# Tuning a minibinder against a Leptospira PF08786 domain protein

The target, a PF08786 domain protein from Leptospira: MVIPAHWVHMVIEGIPAFFEENGSGALQVYAFENKSGNYDLGEELKRYLKTHEIDFEEDKIASFENEEGNKIMACEFVKGERFWMVYMIANRKRMTLFTYNSDEMPPNYLVSELSTVISSIRFF

The starting 82-residue minibinder: NNNLTIEEAVRRPFAGLREEVEELVKAKVSRKEKKRRLKRLIKVARARGADNKILRRFVSKVEKDDEMVDKVIEELREYVSQ

Co-folded model of the target and the binder:
């Protein structure tokens, strides 16, 4: 995973967080493994959004694959006066959840950095 | 590497943060360093879904007056213990 050099890295209770010192937001990275089967990203994202009281709307969900064939689903929403970005990335039995939220919509340079970080994820 | 379910992660924005705040209270570092660590902990709590209004107020207090740092750390300790 490729992280910009100026980002701060903290790990709290095994959950890494990455952020700019002077920004309002942080990227959280959660790793999961499903030993009994493959992940269904649509169902997982729907469950996640339900915990935030956000409706799952297919026309507002981005769905694509990276060059390594990993399935990616992403969405944005506003809750509690903050802008949220959520990415779920899966390879068979492994899933990574990226969450980022901030007081304002992230500027374009930060959106590009976040996209680069998320696209750089590799499953072993 | 975490052992939380998605639901647990969402419901526990303060997981591990209570311990980090206690370590900050005990830390023998400068007020400037305490302010830096305090702001970092608040940023993580907000990113995990904790109440924005209260946490934004904590940041505002220490940004206006560095002498508020220890008081705000105590307020945060009380807040994450609820």
């Amino acid at each position: 995973m490729v992280i910009p050099a100026h980002w701060v890295h903290m790990v709290i209770e095994g959950i890494p967080a990455f952020f700019e010192e002077n920004g309002s937001g942080a990227l959280q990275v959660y790793a999961f493994e499903n030993k009994s089967g493959n992940y269904d990203l649509g169902e997982e994202l729907k469950r996640y959004l339900k915990t935030h009281e956000i409706d799952f709307e297919e026309d507002k969900i981005a769905s694509f694959e990276n060059e390594e064939g990993n399935k990616i689903m992403a969405c944005e929403f506003v809750k509690g006066e903050r802008f949220w970005m959520v990415y779920m990335i899966a390879n068979r039995k492994r899933m990574t959840l990226f969450t980022y939220n901030s007081d304002e919509m992230p500027p374009n340079y930060l959106v590009s950095e976040l996209s680069t970080v998320i696209s750089s994820i590799r499953f072993f | 590497n975490n052992n939380l379910t998605i639901e647990e992660a969402v419901r526990r924005p303060f997981a591990g943060l209570r311990e980090e705040v206690e370590e900050l209270v005990k830390a023998k570092v400068s007020r400037k360093e305490k302010k830096r660590r305090l702001k970092r902990l608040i940023k993580v709590a907000r990113a995990r879904g904790a109440d924005n209004k209260i946490l934004r107020r904590f940041v505002s207090k220490v940004e206006k007056d560095d002498e508020m740092v220890d008081k705000v750390i105590e307020e945060l300790r009380e807040y994450v213990s609820q």

The target's site spans strands bearing Ile12, Phe19, Gln28, Phe32 and Asn101, a helix bearing Arg47 and Tyr48, and neighbouring loops. Below, target residues are identified as such, and all others belong to the binder.

All structures and binding changes come from computation, not measurement. Each mutant is built from and compared with the working design, the best so far, which changes only where stated.

## 1. Ala47 to Trp

Ala47 rests against target Ala26 and Gln28, and its backbone hydrogen-bonds to target Asn101. What is the likely effect of tryptophan here?

A large loss in predicted binding. No reliable complex emerges, probably because the bulky ring cannot fit.

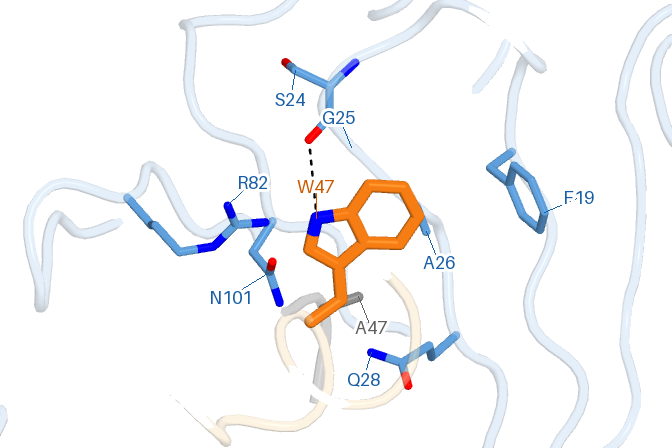
Ala47 to Trp near target Ala26, Gln28 and Asn101, with the old side chain gray, the new orange and target residues blue. Each close-up shows one of several predicted models, with close polar atoms joined by dashes; the discussion ignores those that don't recur across predictions.

## 2. Ile6 to Leu, Glu7 to Thr

Ile6 touches target Phe32, Tyr48 and Met95, while Glu7 forms a salt bridge with target Arg47. Do these substitutions make a better or worse binder?

Neither; the prediction stays comparable. Leu6 keeps both aromatic contacts, and Thr7 meets target Thr51, perhaps offsetting the lost bridge.

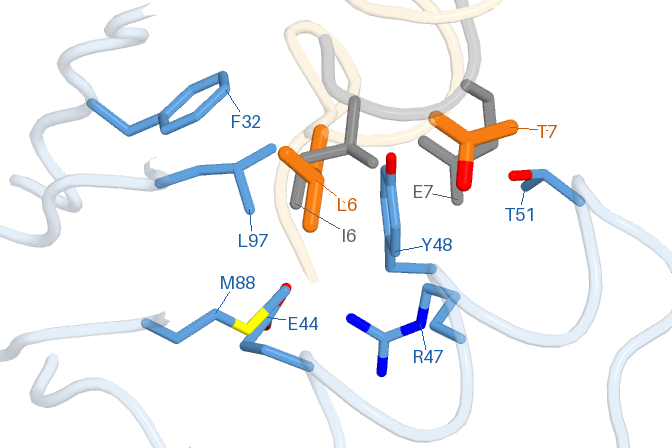
Ile6 to Leu and Glu7 to Thr near target Phe32, Arg47 and Tyr48.

## 3. Asn2 to Lys, Ala15 to Gly

Asn2 grazes target Ile15 and Tyr30 through Phe32, and Ala15 brushes target Ile12 and Glu13. Is this mutant less sticky?

No, it is modelled as about equally sticky. Both loop residues remain peripheral, which probably explains the indifference.

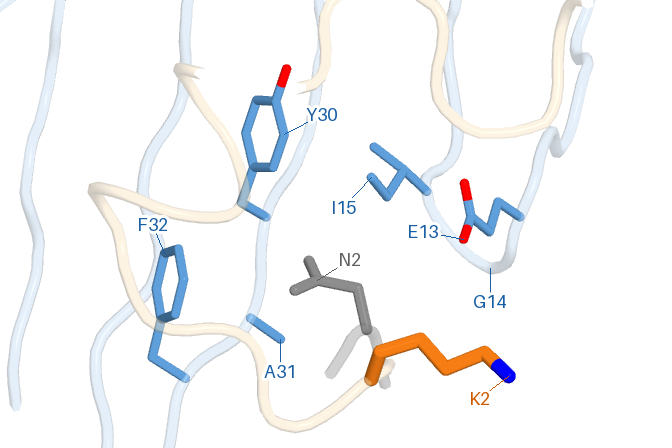
Asn2 to Lys near target Glu13 and Ala31.

## 4. Arg11 to Glu, Arg46 to Lys

Arg11 has no lasting target contact. Arg46 salt-bridges to target Asp103 but lies against positively charged target Arg82. Should this pair enter affinity maturation?

Yes; predicted binding improves, and this becomes the working design. Glu11 makes no steady contact, and Lys46 stays beside target Arg82 without the bridge. These contacts do not explain the gain.

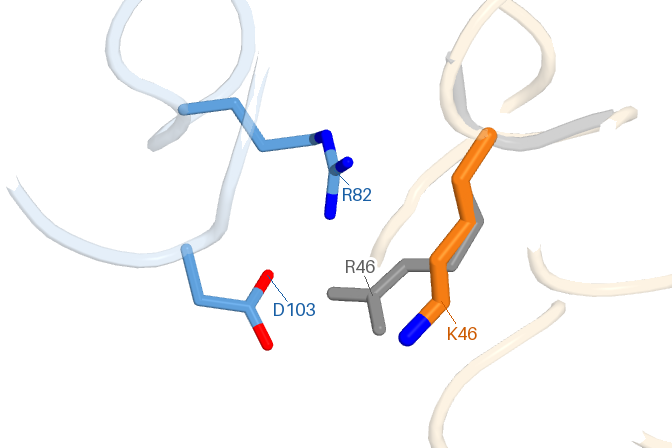
Arg46 to Lys near target Arg82 and Asp103.

## 5. Ile6 to Leu, Ser60 to Arg

Ile6 now touches target Phe32, Glu44, Tyr48 and Met95, while Ser60 lies off the interface. What are these substitutions likely to do?

No real change is predicted. Leu6 keeps the aromatic partners and trades the others for target Met88, apparently an even exchange. Leu4 reaches target Ile15, and Arg60 stays uninvolved.

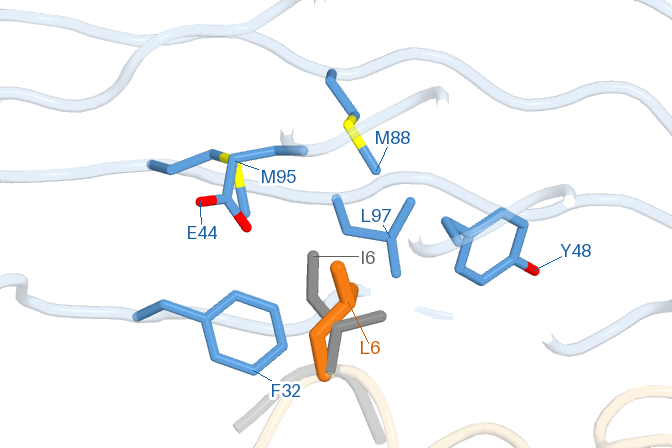
Ile6 to Leu near target Phe32, Tyr48 and Met88.

## 6. Ile6 to Leu, Ala47 to Gly

Ile6 has those same partners. Ala47 touches target Ala26 and Gln28, with backbone hydrogen bonds to target Gln28 and Asn101. Is the resulting binder better or worse?

Better, by prediction, and it becomes the working design. Leu6 again meets target Met88, and Gly47 keeps the bond to target Asn101. Lys43 gains target Ala26, and Val44's backbone bonds to target Gln28. Glycine may let helix 3 settle closer, though neither substitution is tested alone.

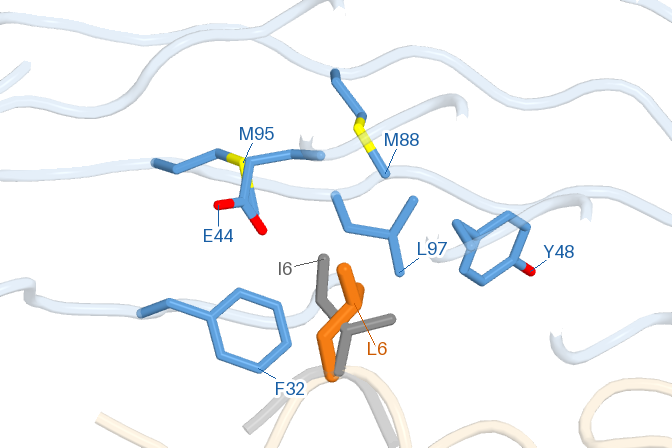
Ile6 to Leu near target Phe32, Met88 and Met95.

## 7. Leu4 to Tyr, Arg40 to Val

Leu4 touches target Ile15. Arg40 lies across target Val8, Met10 and Phe19 and salt-bridges to target Glu21. Does this mutant lose stickiness?

Yes, the computed loss is large. Tyr4 adds target Tyr30 and Phe32, but Val40 retains only target Phe19, and Val44 leaves target Ile12. Losing arginine's reach and charge plausibly outweighs the additions.

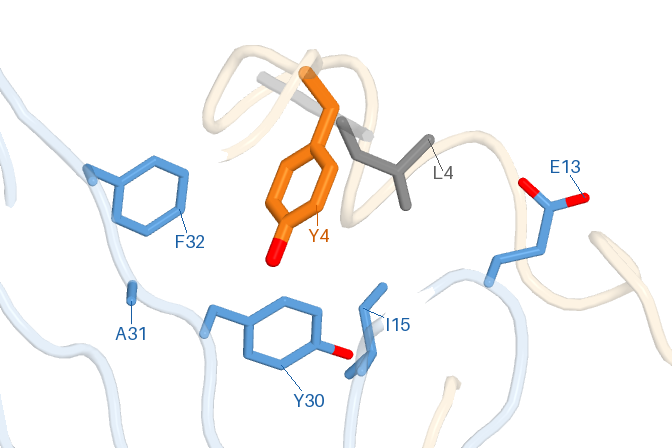
Leu4 to Tyr near target Ile15, Tyr30 and Phe32.

## 8. Lys46 to Arg

Lys46, in helix 3, sits against target Arg82. Is restoring arginine worth carrying forward?

No; it undermines predicted binding, although the salt bridge to target Asp103 returns. Perhaps the larger charged group is harder to accommodate beside target Arg82. An extra salt bridge does not guarantee a gain.

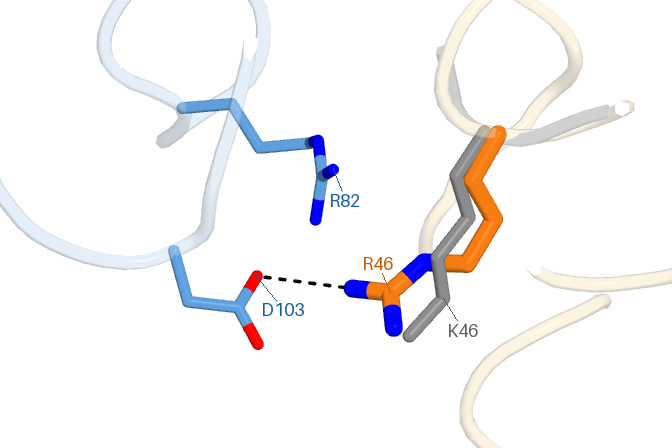
Lys46 to Arg near target Arg82 and Asp103.

## 9. Leu6 to Gln, Arg48 to Glu

Leu6 nestles among target Phe32, Tyr48 and Met88. Arg48 hydrogen-bonds to target Gln28 and the backbone of target Ile12 and Ile15. What effect should we expect?

A large predicted loss, with no dependable binding arrangement. Glutamine probably suits the greasy patch poorly, and glutamate cannot replace arginine as a hydrogen-bond donor. Either could be responsible.

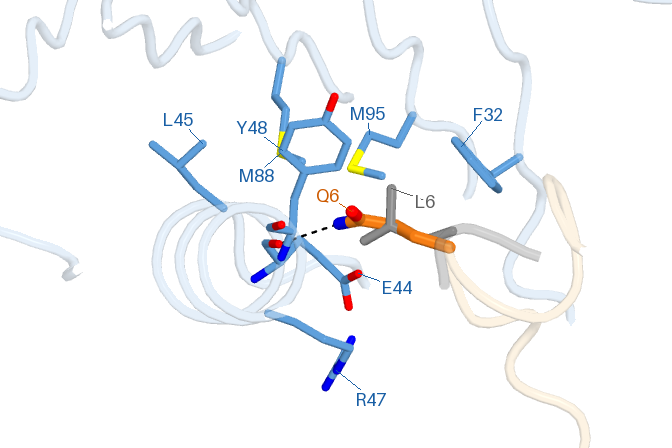
Leu6 to Gln near target Phe32, Tyr48 and Met88.

## 10. Glu11 to Asp, Glu20 to Lys

Glu11 now touches target Thr51, and Glu20 touches target Ile12. Does this pair improve or worsen the binder?

It worsens predicted binding. Lys20 keeps its partner, but Asp11 loses contact, Leu6 leaves target Met88 and Val10 leaves target His52. Helix 1 may sit less snugly, despite new contacts from Ala9 and Leu41.

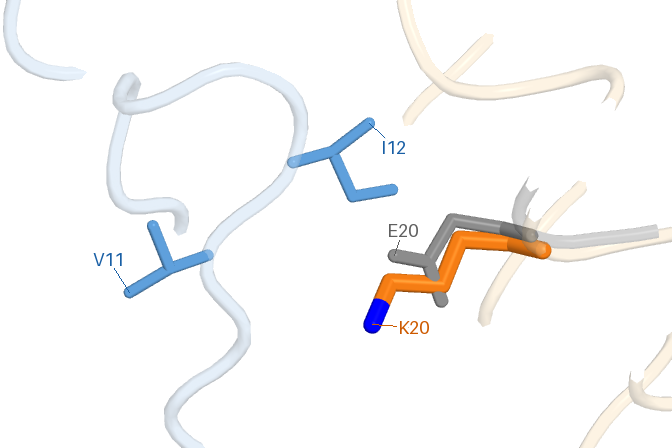
Glu20 to Lys near target Val11 and Ile12.

## 11. Arg48 to Val

Arg48 both presses against and hydrogen-bonds to target Ile12, Ile15 and Gln28. Does valine make the binder less sticky?

Yes, far less in the prediction, which finds no convincing complex. Short, nonpolar valine cannot supply those side-chain hydrogen bonds, suggesting that Arg48 is an anchor.

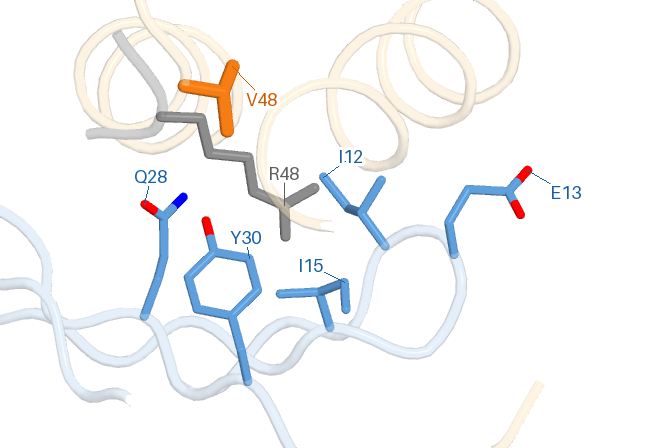
Arg48 to Val near target Ile12, Ile15 and Gln28.

## 12. Ala15 to Ser, Leu17 to Lys

Ala15 contacts target Glu13, and Leu17 leans on target Ile12. Do these substitutions belong in affinity maturation?

No; modelled binding falls sharply, and the binder's placement becomes uncertain. A charge against hydrophobic target Ile12 is a plausible cause, though serine may contribute.

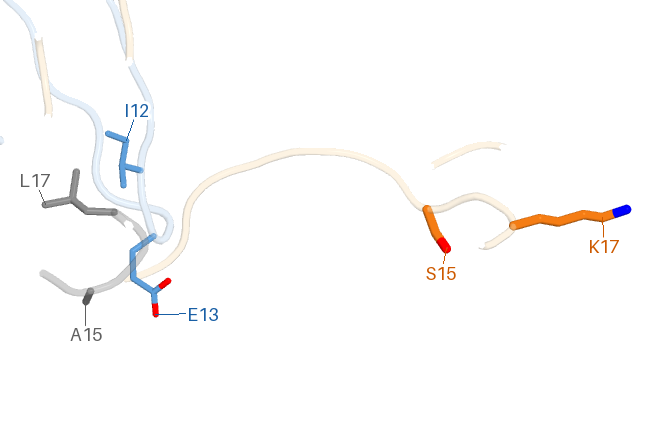
Ala15 to Ser and Leu17 to Lys, overlaid on the earlier pose near target Ile12 and Glu13.

## 13. Glu11 to Lys, Val44 to Ala

Glu11 touches target Thr51. Val44 contacts target Ile12, and its backbone bonds to target Gln28. What is the likely result?

A steep drop in predicted binding, without a trustworthy structure. Alanine may leave a hydrophobic gap, but the charge reversal could also matter.

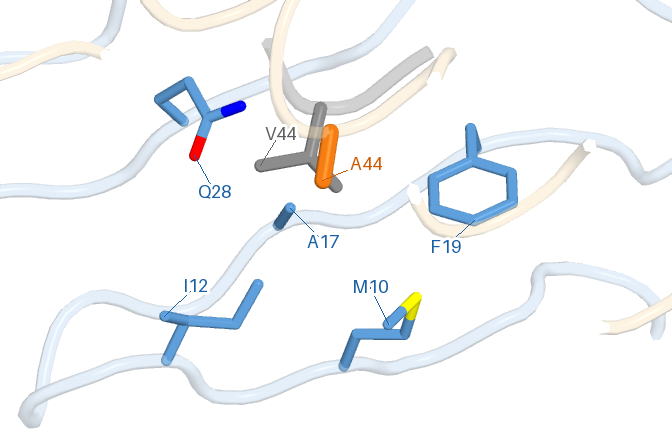
Val44 to Ala near target Ile12, Phe19 and Gln28.

## 14. Leu17 to Phe

Leu17, in helix 2, rests on target Ile12. Does phenylalanine give a better or worse binder?

A better one, as computed, and it becomes the working design. Phe17 keeps that contact, Leu41 gains target Met10, and Val44 gains target Ala17 and Phe19, while Lys43 leaves target Ala26. The larger ring may improve packing between the binder's helices and the target's strands.

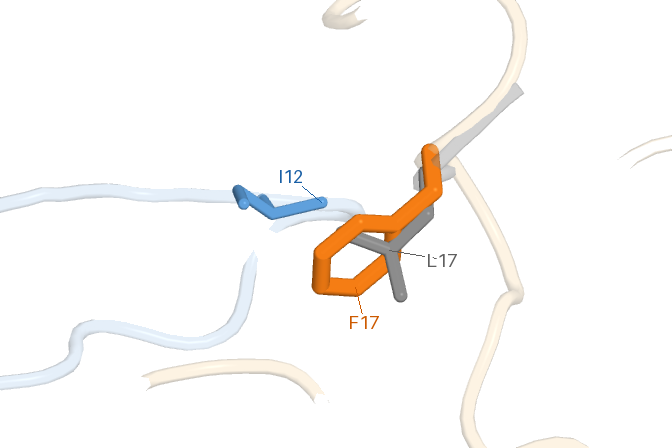
Leu17 to Phe near target Ile12.

## 15. Asn2 to Met, Val10 to Asn

Asn2 now touches target Ile15 and hydrogen-bonds to the backbone of target Ala31. Val10 meets target Tyr48, Thr51 and His52. Does stickiness fall with these substitutions?

Yes, it is predicted to fall. Met2 disengages, Leu4 loses its contacts, and Asn10 trades packing for a hydrogen bond to target Thr51, probably too little compensation.

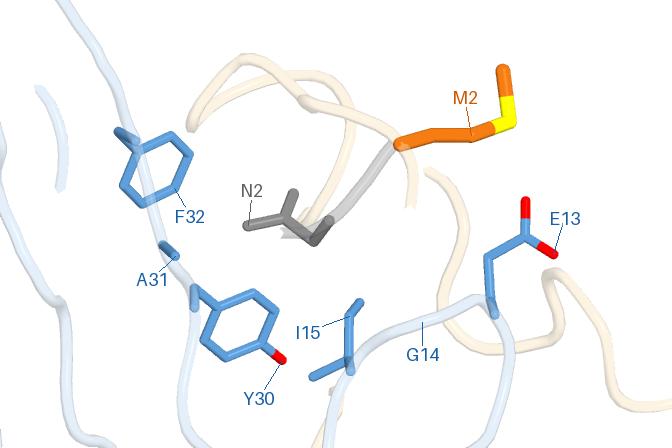
Asn2 to Met near target Ile15 and Ala31.

## 16. Gly16 to Tyr, Glu20 to Leu

Gly16 skims target Ile12 and Glu13, while Glu20 contacts target Ile12. Should this pair go forward?

No; expected binding is much weaker. Tyr16 meets target Glu13 and Leu20 keeps its partner, but Asn2, Leu4 and Leu6 shed contacts. The loop may need glycine's flexibility, though the substitutions are not separated.

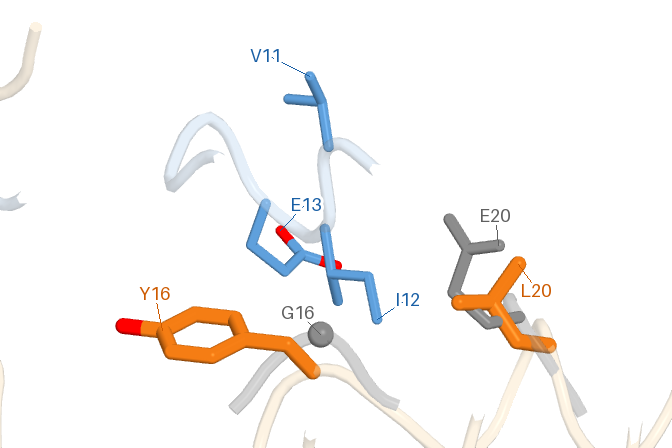
Gly16 to Tyr and Glu20 to Leu near target Ile12 and Glu13.

## 17. Phe17 to Ser, Gly47 to Ser

Phe17 lies on target Ile12, and Gly47's backbone bonds to target Asn101. What are two serines likely to do?

They greatly weaken predicted binding, leaving no credible docking. Ser17 probably sacrifices hydrophobic packing, while Ser47 may crowd a close approach.

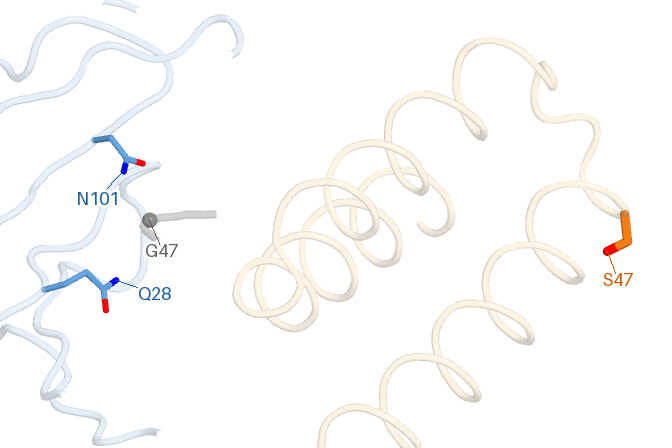
Gly47 to Ser, overlaid on the earlier pose near target Gln28 and Asn101.

## 18. Ala15 to Arg, Phe17 to Ala

Ala15 touches target Glu13, and Phe17 touches target Ile12. Is this mutant a better or worse binder?

Far worse, by prediction. Arg15 only brushes target Glu13. Ala17 bonds to that residue through its backbone but leaves target Ile12, which Phe14 now meets, and Asn2 loses its hold. Removing the ring plausibly contributes, though arginine may too.

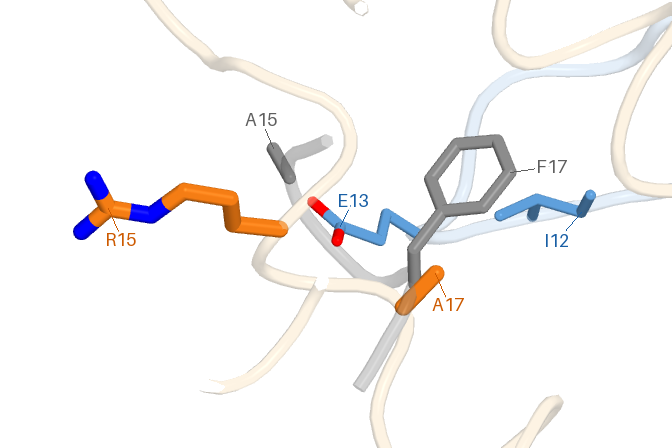
Ala15 to Arg and Phe17 to Ala near target Ile12 and Glu13.

## What this target wants

The best design overall is mutant 14: NNNLTLEEAVERPFAGFREEVEELVKAKVSRKEKKRRLKRLIKVAKGRGADNKILRRFVSKVEKDDEMVDKVIEELREYVSQ

It carries Ile6 to Leu, Arg11 to Glu, Leu17 to Phe, Arg46 to Lys and Ala47 to Gly, and is predicted to bind far better than the start.

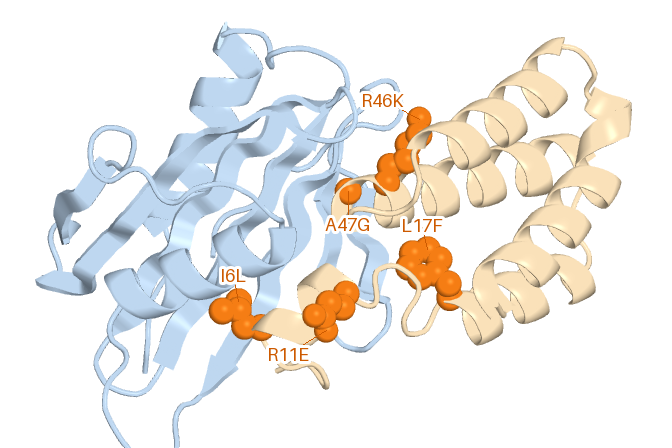
The final complex, target pale blue and binder pale orange, with substituted side chains as orange spheres.

The predictions favor helix 3 lying close against the target's strands. Single substitutions support hydrogen-bonding arginine at binder position 48, lysine over arginine at 46, little bulk at 47 and, in helix 2, phenylalanine over leucine at 17.

Paired substitutions suggest, less firmly, keeping hydrophobic side chains at 6, 10 and 44, long, positive Arg40, flexible Gly16 and hydrogen-bonding Asn2. Lys43, never varied, bonds to the backbone of a target loop.

The predictions argue against crowding position 47, shortening the arginines at 40 and 48, or trading hydrophobic packing for small or polar side chains.